Side-chain changes in a nanobody designed against DinB

An arginine at the end of a helix marked the binding site on the damage-inducible protein DinB from the Bacteroidota/Chlorobiota group. Acidic loop residues followed it, and a partly hydrophobic surface lay nearby. All structures and binding outcomes described here were computed, and none was measured in an assay.

Target sequence: MATEYFSRLYTYDNHVNRQVLAQLRQLGTVGEQSRNVFSHLLQAKKLWMWRMRGEDYRTLIVWPELSWEECELLIEENEQDWTKFIAGLDDVALDHEVAYTNSKGNQFSSPIREILTHVLIHGGYHRGQIASAVRRGGAEPLLTDYIAWTRGEV

Starting nanobody sequence: QVQLQQSGGGLVQAGGSLRLSCAASGRTSRINTMGWFRQAPGKEREFVGGIRTGSDYTTYADSVRGRFTISRDDAKATVYLQMNSLKPEDTAVYYCATSFYYAIKNFEDYVDIWGQGTQVTVSS

In silico complex, binder last:
């Protein structure tokens, strides 16, 4: 039940990230102003996947300088990895604690349900920053509201 | 880099017991799920049971529930399969499996590392 809801939310997340990529590429220099933030948004999803799977995530650069082509590939990689990860969860697994360190070396432990939620909220936070930058650059930012997506409008 | 070494197995009469072991080495902190599969001659490999590391959460195939028990020793990165009340139908090669995912249902789709296999033969 709860894992099916997360699958739906990550479908939304994948969808709007593709739409934002397409807009930023279209906008030339206006879009380029957001490339680092967008690259970070995508890389942070990969960072959390690596933390979840015990990969050597300390080697990842959190604010990478990705080309638009690299951003597209990372969207595809994240979609495949997170779709598989969530499909393997059950409601008991959502309470399992994952240990990890931050970039400053501090150690934490968080339930999988909170990590899943954080990835979605973190994406929304940075898409908000991107929308603000697009408007300041003189263009109309995309509508990325989750509720609009549920109505088929996004 | 995770490696698995299986041990145990052999020949036993129906009604008897055996214990299989599967020891992991290398970067064992990556292992989140461990379990057992078996493959009888001419049959497809089938799930036997699994356990999520760091907890006692286990699940078993219906055919072995109540007869087989999975346990683990986290200090040795080892999982065990205690097989009681063995039947000739339990004759198979038993494979240990581990995953870097948290999946326990549909575990076979999430296996990252397979053990080499151990023959169990139950005579009538």
């Amino acid at each position: 039940m709860a894992t099916e809801y997360f699958s739906r939310l990550y479908t939304y997340d994948n969808h709007v990230n593709r739409q934002v990529l397409a807009q930023l590429r279209q906008l030339g220099t206006v879009g380029e102003q957001s490339r680092n933030v967008f690259s970070h948004l995508l890389q942070a999803k990969k960072l959390w996947m690596w933390r979840m799977r015990g990969e050597d995530y300390r080697t990842l650069i959190v604010w990478p300088e990705l080309s638009w082509e690299e951003c597209e590939l990372l969207i595809e990689e994240n979609e495949q990895d997170w779709t598989k990860f969530i499909a393997g969860l059950d409601d008991v697994a959502l309470d399992h604690e994952v240990a990890y360190t931050n970039s400053k070396g501090n150690q934490f432990s968080s339930p999988i349900r909170e990590i899943l939620t954080h990835v979605l909220i973190h994406g929304g936070y940075h898409r908000g920053q991107i929308a603000s930058a697009v408007r300041r650059g003189g263009a109309e930012p995309l509508l990325t509201d989750y509720i609009a997506w549920t109505r088929g409008e996004v | 880099q995770v490696q698995l070494q299986q041990s145990g197995g052999g020949l036993v009469q129906a009604g008897g017991s055996l214990r299989l072991s599967c020891a992991a080495s290398g970067r064992t902190s990556r292992i989140n799920t461990m379990g057992w599969f078996r493959q009888a001659p001419g049959k497809e490999r089938e799930f036997v049971g699994g356990i999520r590391t760091g907890s006692d959460y286990t699940t078993y195939a219906d055919s072995v529930r109540g007869r087989f028990t999975i346990s683990r020793d986290d200090a040795k990165a080892t999982v065990y399969l205690q097989m009681n009340s063995l039947k000739p139908e339990d004759t198979a090669v038993y494979y240990c499996a581990t995953s870097f995912y948290y999946a326990i249902k549909n575990f076979e789709d999430y296996v990252d590392i397979w053990g080499q296999g151990t023959q169990v033969t139950v005579s009538s």

Numbering is sequential along each chain and follows no antibody scheme. In the starting model, the binder's CDR1 met target residues R53 to E55, CDR2 met D90, V92 and A93, and CDR3 reached from R53 to the helix carrying K84, F85 and G88. Each trial altered the best design so far, initially the starting nanobody.

Trial 1. Y101F/Y110F removed two hydroxyls from CDR3. Y101 had rested against target R53, K84 and F85, while Y110 had lain on K84 and G88 and hydrogen-bonded to their backbone. The variant was predicted to bind far less tightly and was discarded. It could not be placed reliably on the target. Loss of the Y110 hydrogen bonds was a plausible cause, although Y101F may have contributed.

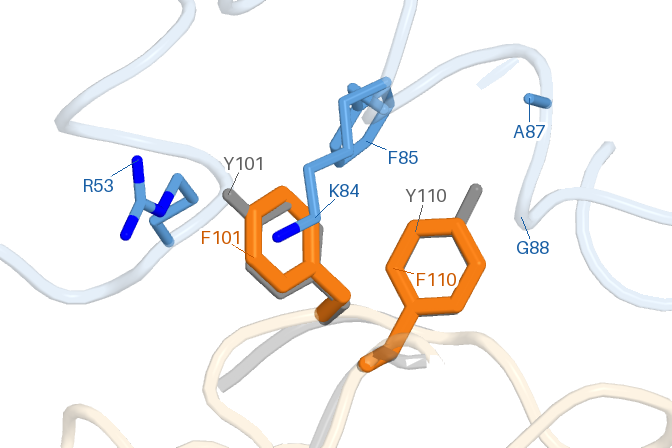
Y101F/Y110F near target R53, K84, F85 and G88, with old side chains gray, new ones orange and target residues blue. In every panel, a dashed line is a polar contact in that particular model; some don't hold up in repeat predictions, and the text doesn't count them.

Trial 2. F100L replaced a CDR3 ring that lay against target R53 with a branched aliphatic side chain. Little effect on affinity was expected, and F100 was kept. Leucine also leaned on R53, while several CDR1 hydrogen bonds rearranged. The contact apparently did not require an aromatic ring.

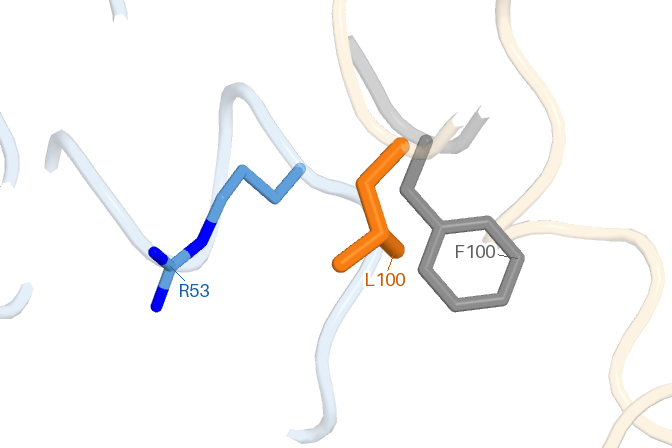
F100L beside target R53.

Trial 3. F100Y added a hydroxyl to the same ring beside target R53. Predicted recognition of the target was about equal to that of the best design so far, which was retained. Tyrosine kept the packing but made no new hydrogen bond. The salt bridge from binder D112 to R53 disappeared without evident cost.

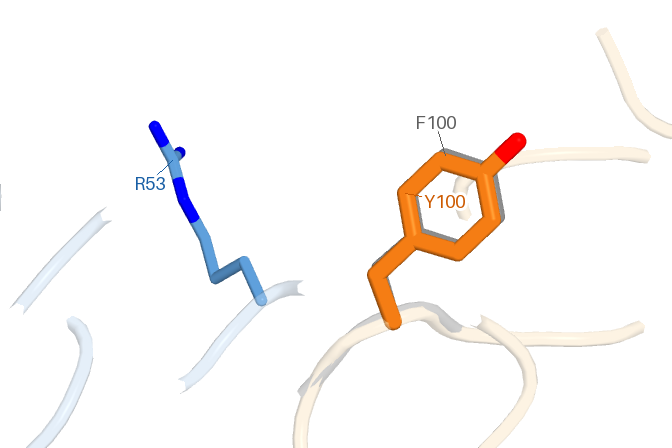
F100Y beside target R53.

Trial 4. Y110E put a carboxylate in place of the ring bonded to the backbone of target K84 and G88. Computed affinity was greatly reduced, and the change was dropped. No dependable binding geometry emerged. Despite the nearby lysine, glutamate probably could not replace a ring that both covered the helix and donated a hydrogen bond.

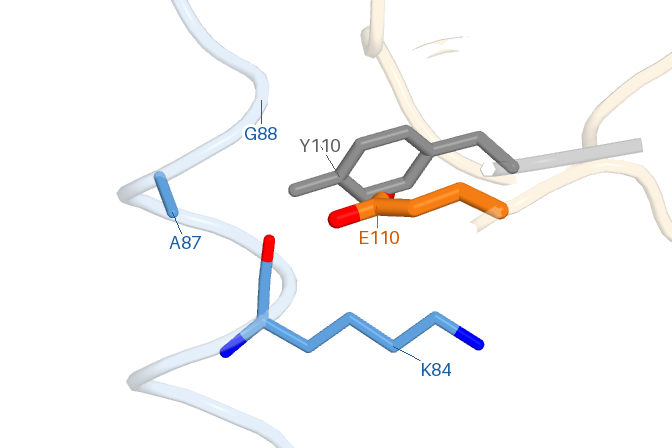
Y110E near target K84, A87 and G88.

Trial 5. D109N/Y110S neutralized a CDR3 aspartate that only grazed target K84 and shortened the tyrosine lying on K84 and G88. This variant was predicted to bind far more weakly and was set aside. Its position on the target was uncertain. Serine retained a hydroxyl but presumably lacked the reach and surface of tyrosine, though its effect was not separated from that of D109N.

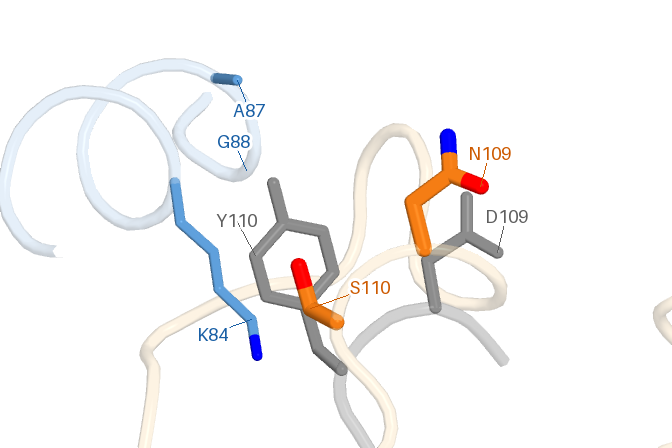
D109N/Y110S near target K84, A87 and G88.

Trial 6. Y101H introduced a smaller, more polar ring where tyrosine touched target R53, K84 and F85. The predicted effect on affinity was strongly detrimental, so Y101 stayed. Histidine still met R53 and K84 but no longer reached F85, and binder D112 lost its salt bridge. Since that bridge had been expendable in trial 3, poorer hydrophobic packing was the likelier explanation.

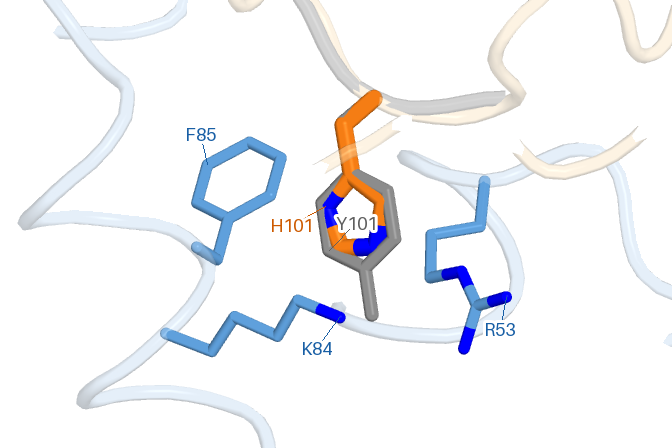
Y101H among target R53, K84 and F85.

Trial 7. F100R/D112N made CDR3 more positive around target R53, which F100 had packed against and D112 had paired with. Modelled recognition was poorer than in the best design so far, and neither change was kept. R100 formed a salt bridge with target E55 but placed its charge close to R53, while N112 made no lasting contact. Repulsion and the lost acidic partner may together have outweighed the new bridge.

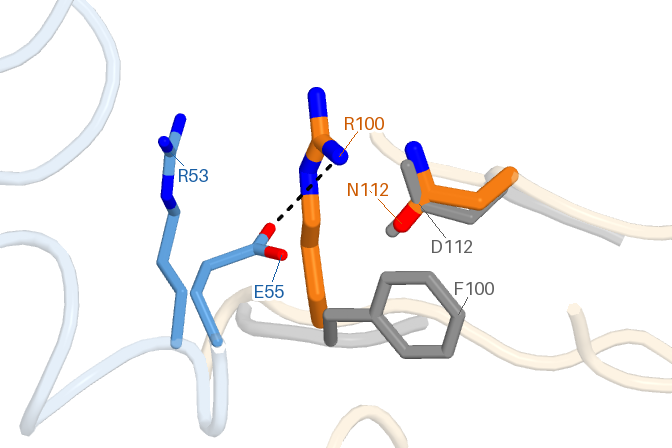
F100R/D112N near target R53 and E55.

Trial 8. Y102F removed a CDR3 hydroxyl. The tyrosine had hydrogen-bonded to the backbone of target M52 and sat against F85, H96 and I112. Predicted affinity improved, and the variant became the best design so far. Phenylalanine kept that packing and added target V98. Binder N32 now bonded to the M52 backbone, and binder R52 touched H96. The largely hydrophobic pocket probably suited a nonpolar ring, with N32 satisfying the backbone instead.

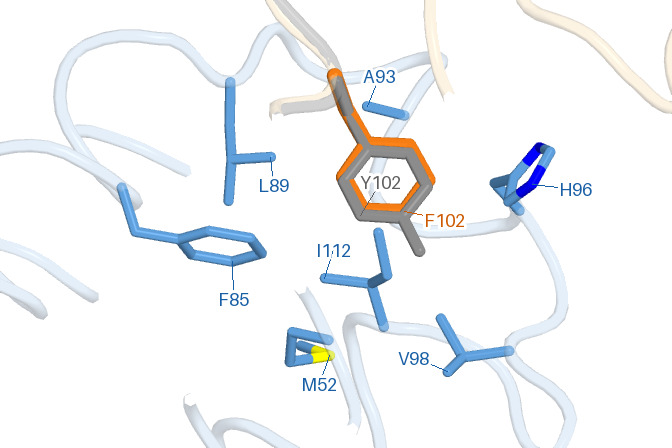
Y102F among target M52, F85, H96, V98 and I112.

Trial 9. S55T/D112N altered a CDR2 serine with no persistent target contact and the aspartate that now only brushed target R53. The variant was predicted to bind less tightly than the Y102F design and was rejected. T55 grazed target H96, and N112 stayed clear of the target. Binder Y101 gained a hydrogen bond to R53, while binder R30 lost one to its backbone. These small shifts did not clearly explain the decline.

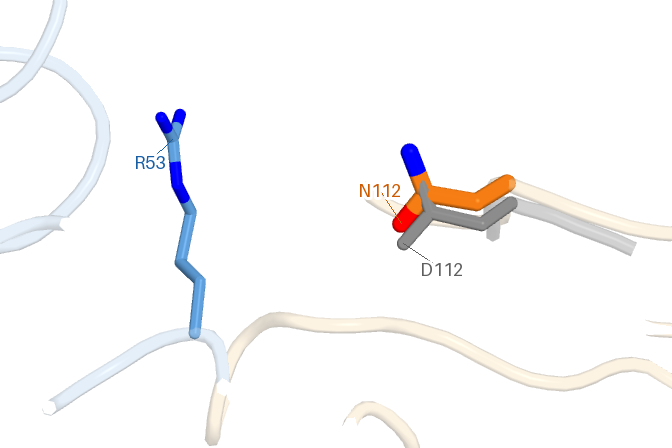
D112N near target R53.

Trial 10. N32G deleted the CDR1 side chain at the position bonded to the backbone of target M52. The expected effect on affinity was detrimental, and N32 was retained. Glycine held no steady contact with the target. With the hydroxyl at binder position 102 already gone, the M52 backbone was probably left without a partner, and the loop may also have become more flexible.

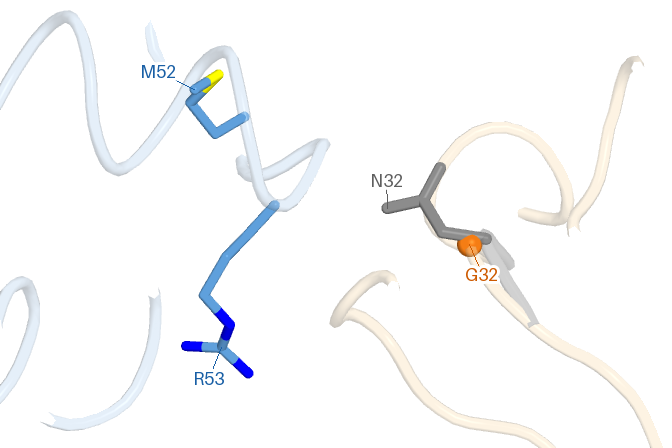
N32G near target M52 and R53.

Trial 11. Y110R placed a long, positive side chain where tyrosine covered target K84 and G88 and bonded to their backbone. Predicted recognition was far poorer, and the change was discarded. The model settled on no reliable arrangement. Arginine can donate hydrogen bonds, but its flexibility and its charge near K84 probably made it a poor substitute. Every variant lacking Y110 had fared similarly, suggesting that ring and hydroxyl worked together.

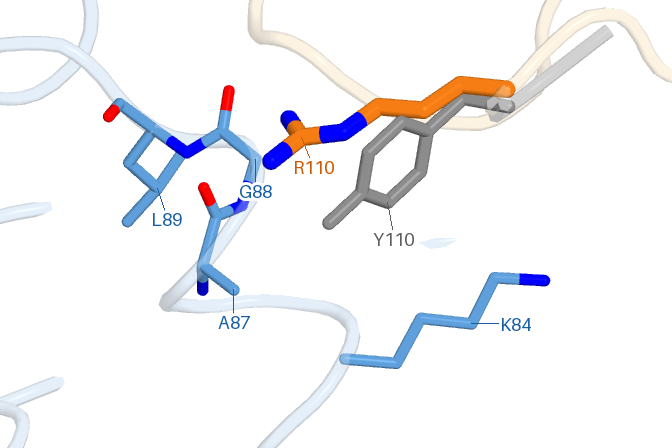
Y110R laid onto the earlier design's pose, near target K84, A87, G88 and L89.

Trial 12. N32H exchanged the amide bonded to the backbone of target M52 for an imidazole. Computed affinity was essentially unchanged, and the best design so far stood. Histidine preserved the hydrogen bond, although binder R52 lost its contact with target H96. Together with N32G, this suggested that the bond mattered more than which side chain supplied it.

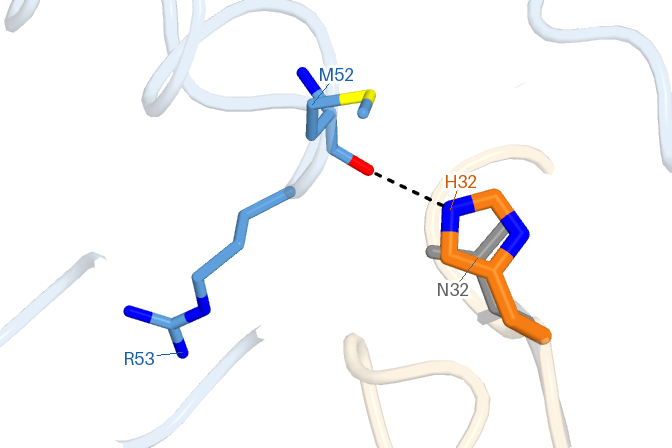
N32H near target M52 and R53.

Trial 13. N32T/R52K changed the binder's partner for the M52 backbone and the CDR2 arginine that paired with target D90 and rested on A93 and H96. The variant was predicted to bind less tightly and was not kept. T32 made no stable contact, and K52 kept the salt bridge but lost the packing. Binder Y57 also left target V92, while binder D109 gained a backbone hydrogen bond with K84. Losses at either changed position could have accounted for the result.

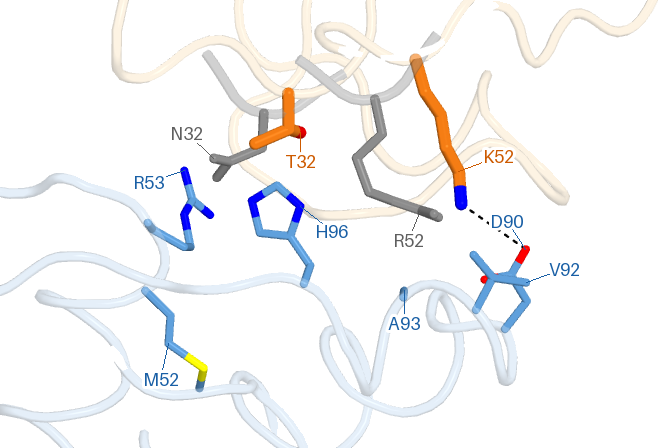
N32T/R52K near target M52, D90, V92, A93 and H96.

Trial 14. R30L/F102Y removed a CDR1 charge and restored the hydroxyl in the pocket formed by target F85, H96, V98 and I112. R30 had paired with target E55, touched G54 and bonded to the backbone of R53, close to that residue's positive charge. The predicted effect on affinity was strongly detrimental, and both changes were dropped. L30 merely packed against E55, while Y102 regained its bond to M52 and lost V98. Reversing trial 8 presumably explained part of the decline, and losing the polar contacts of R30 probably deepened it.

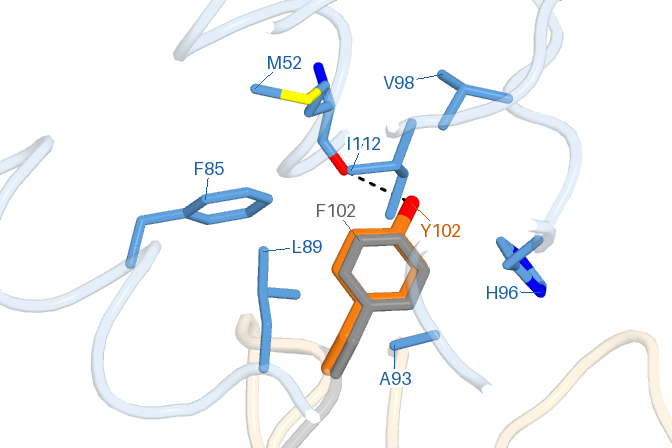
F102Y among target M52, F85, H96, V98 and I112.

Trial 15. S55T alone added a methyl group to the CDR2 serine that had no steady hold on the target. Modelled recognition was about equal to that of the best design so far, so S55 remained. Threonine again only skimmed target H96. This pointed to D112N as the likelier source of the decline in trial 9, perhaps through loss of negative charge near R53.

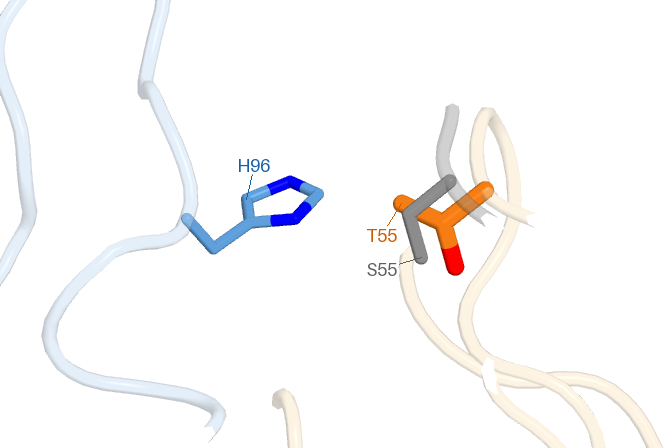
S55T near target H96.

Trial 16. F100S/D109N changed two CDR3 residues with only slight contacts, F100 to target M52 and R53, and D109 to K84. Predicted affinity improved, and both changes were carried forward. S100 packed against R53 and hydrogen-bonded to it, while N109 remained marginal. Binder Y101 also bonded to R53. In CDR1, R27 met target D56 and S29 bonded to the G54 backbone, while R30 lost its R53 backbone bond and G54 contact. A small polar residue may have let R53 settle among hydrogen-bonding partners, but neither change was tested alone.

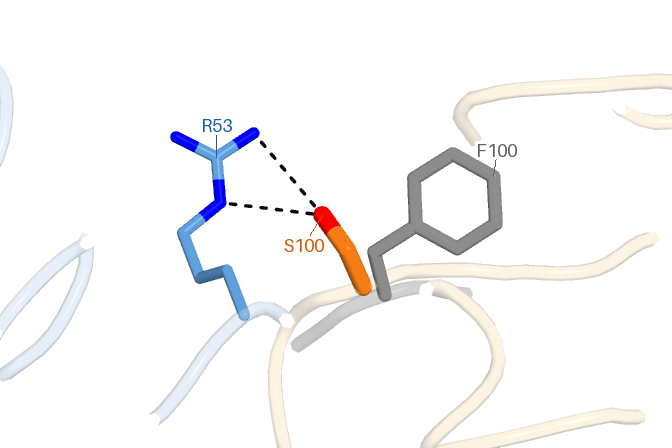
F100S beside target R53.

The best design overall carried F100S/Y102F/D109N. It was predicted to bind far better than the starting nanobody, and its interface was modelled with confidence.

Final sequence: QVQLQQSGGGLVQAGGSLRLSCAASGRTSRINTMGWFRQAPGKEREFVGGIRTGSDYTTYADSVRGRFTISRDDAKATVYLQMNSLKPEDTAVYYCATSSYFAIKNFENYVDIWGQGTQVTVSS

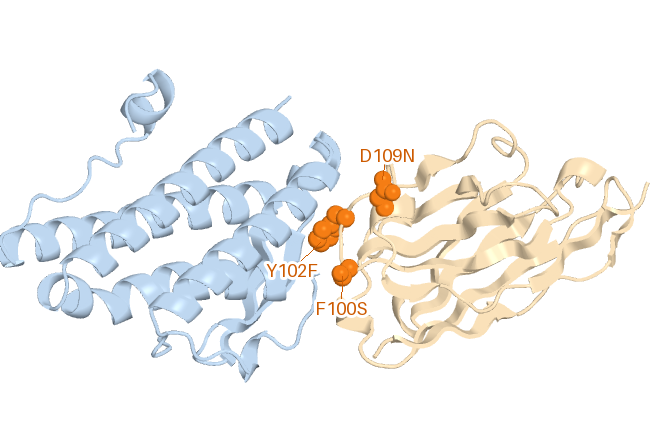
The final complex, with the target pale blue, the binder pale orange and side chains that differ from the start shown as orange spheres.

The predictions favored an interface carried by aromatic residues in CDR3: tyrosine at binder position 110 against the backbone of target K84 and G88, tyrosine at 101 reaching F85, and phenylalanine at 102 in the pocket lined by M52, F85, H96 and I112. Alongside F102, they favored asparagine or histidine at 32 to bond to the M52 backbone. Position 100 tolerated leucine or tyrosine, and the best design placed serine there to bond to R53, together with N109. On less direct evidence, they favored keeping binder R30 opposite E55, binder R52 opposite D90, and binder D112 near R53. The changes to avoid were replacement of Y110, histidine at 101, a hydroxyl at 102, loss of the hydrogen bond at 32 and, more tentatively, added positive charge beside target R53.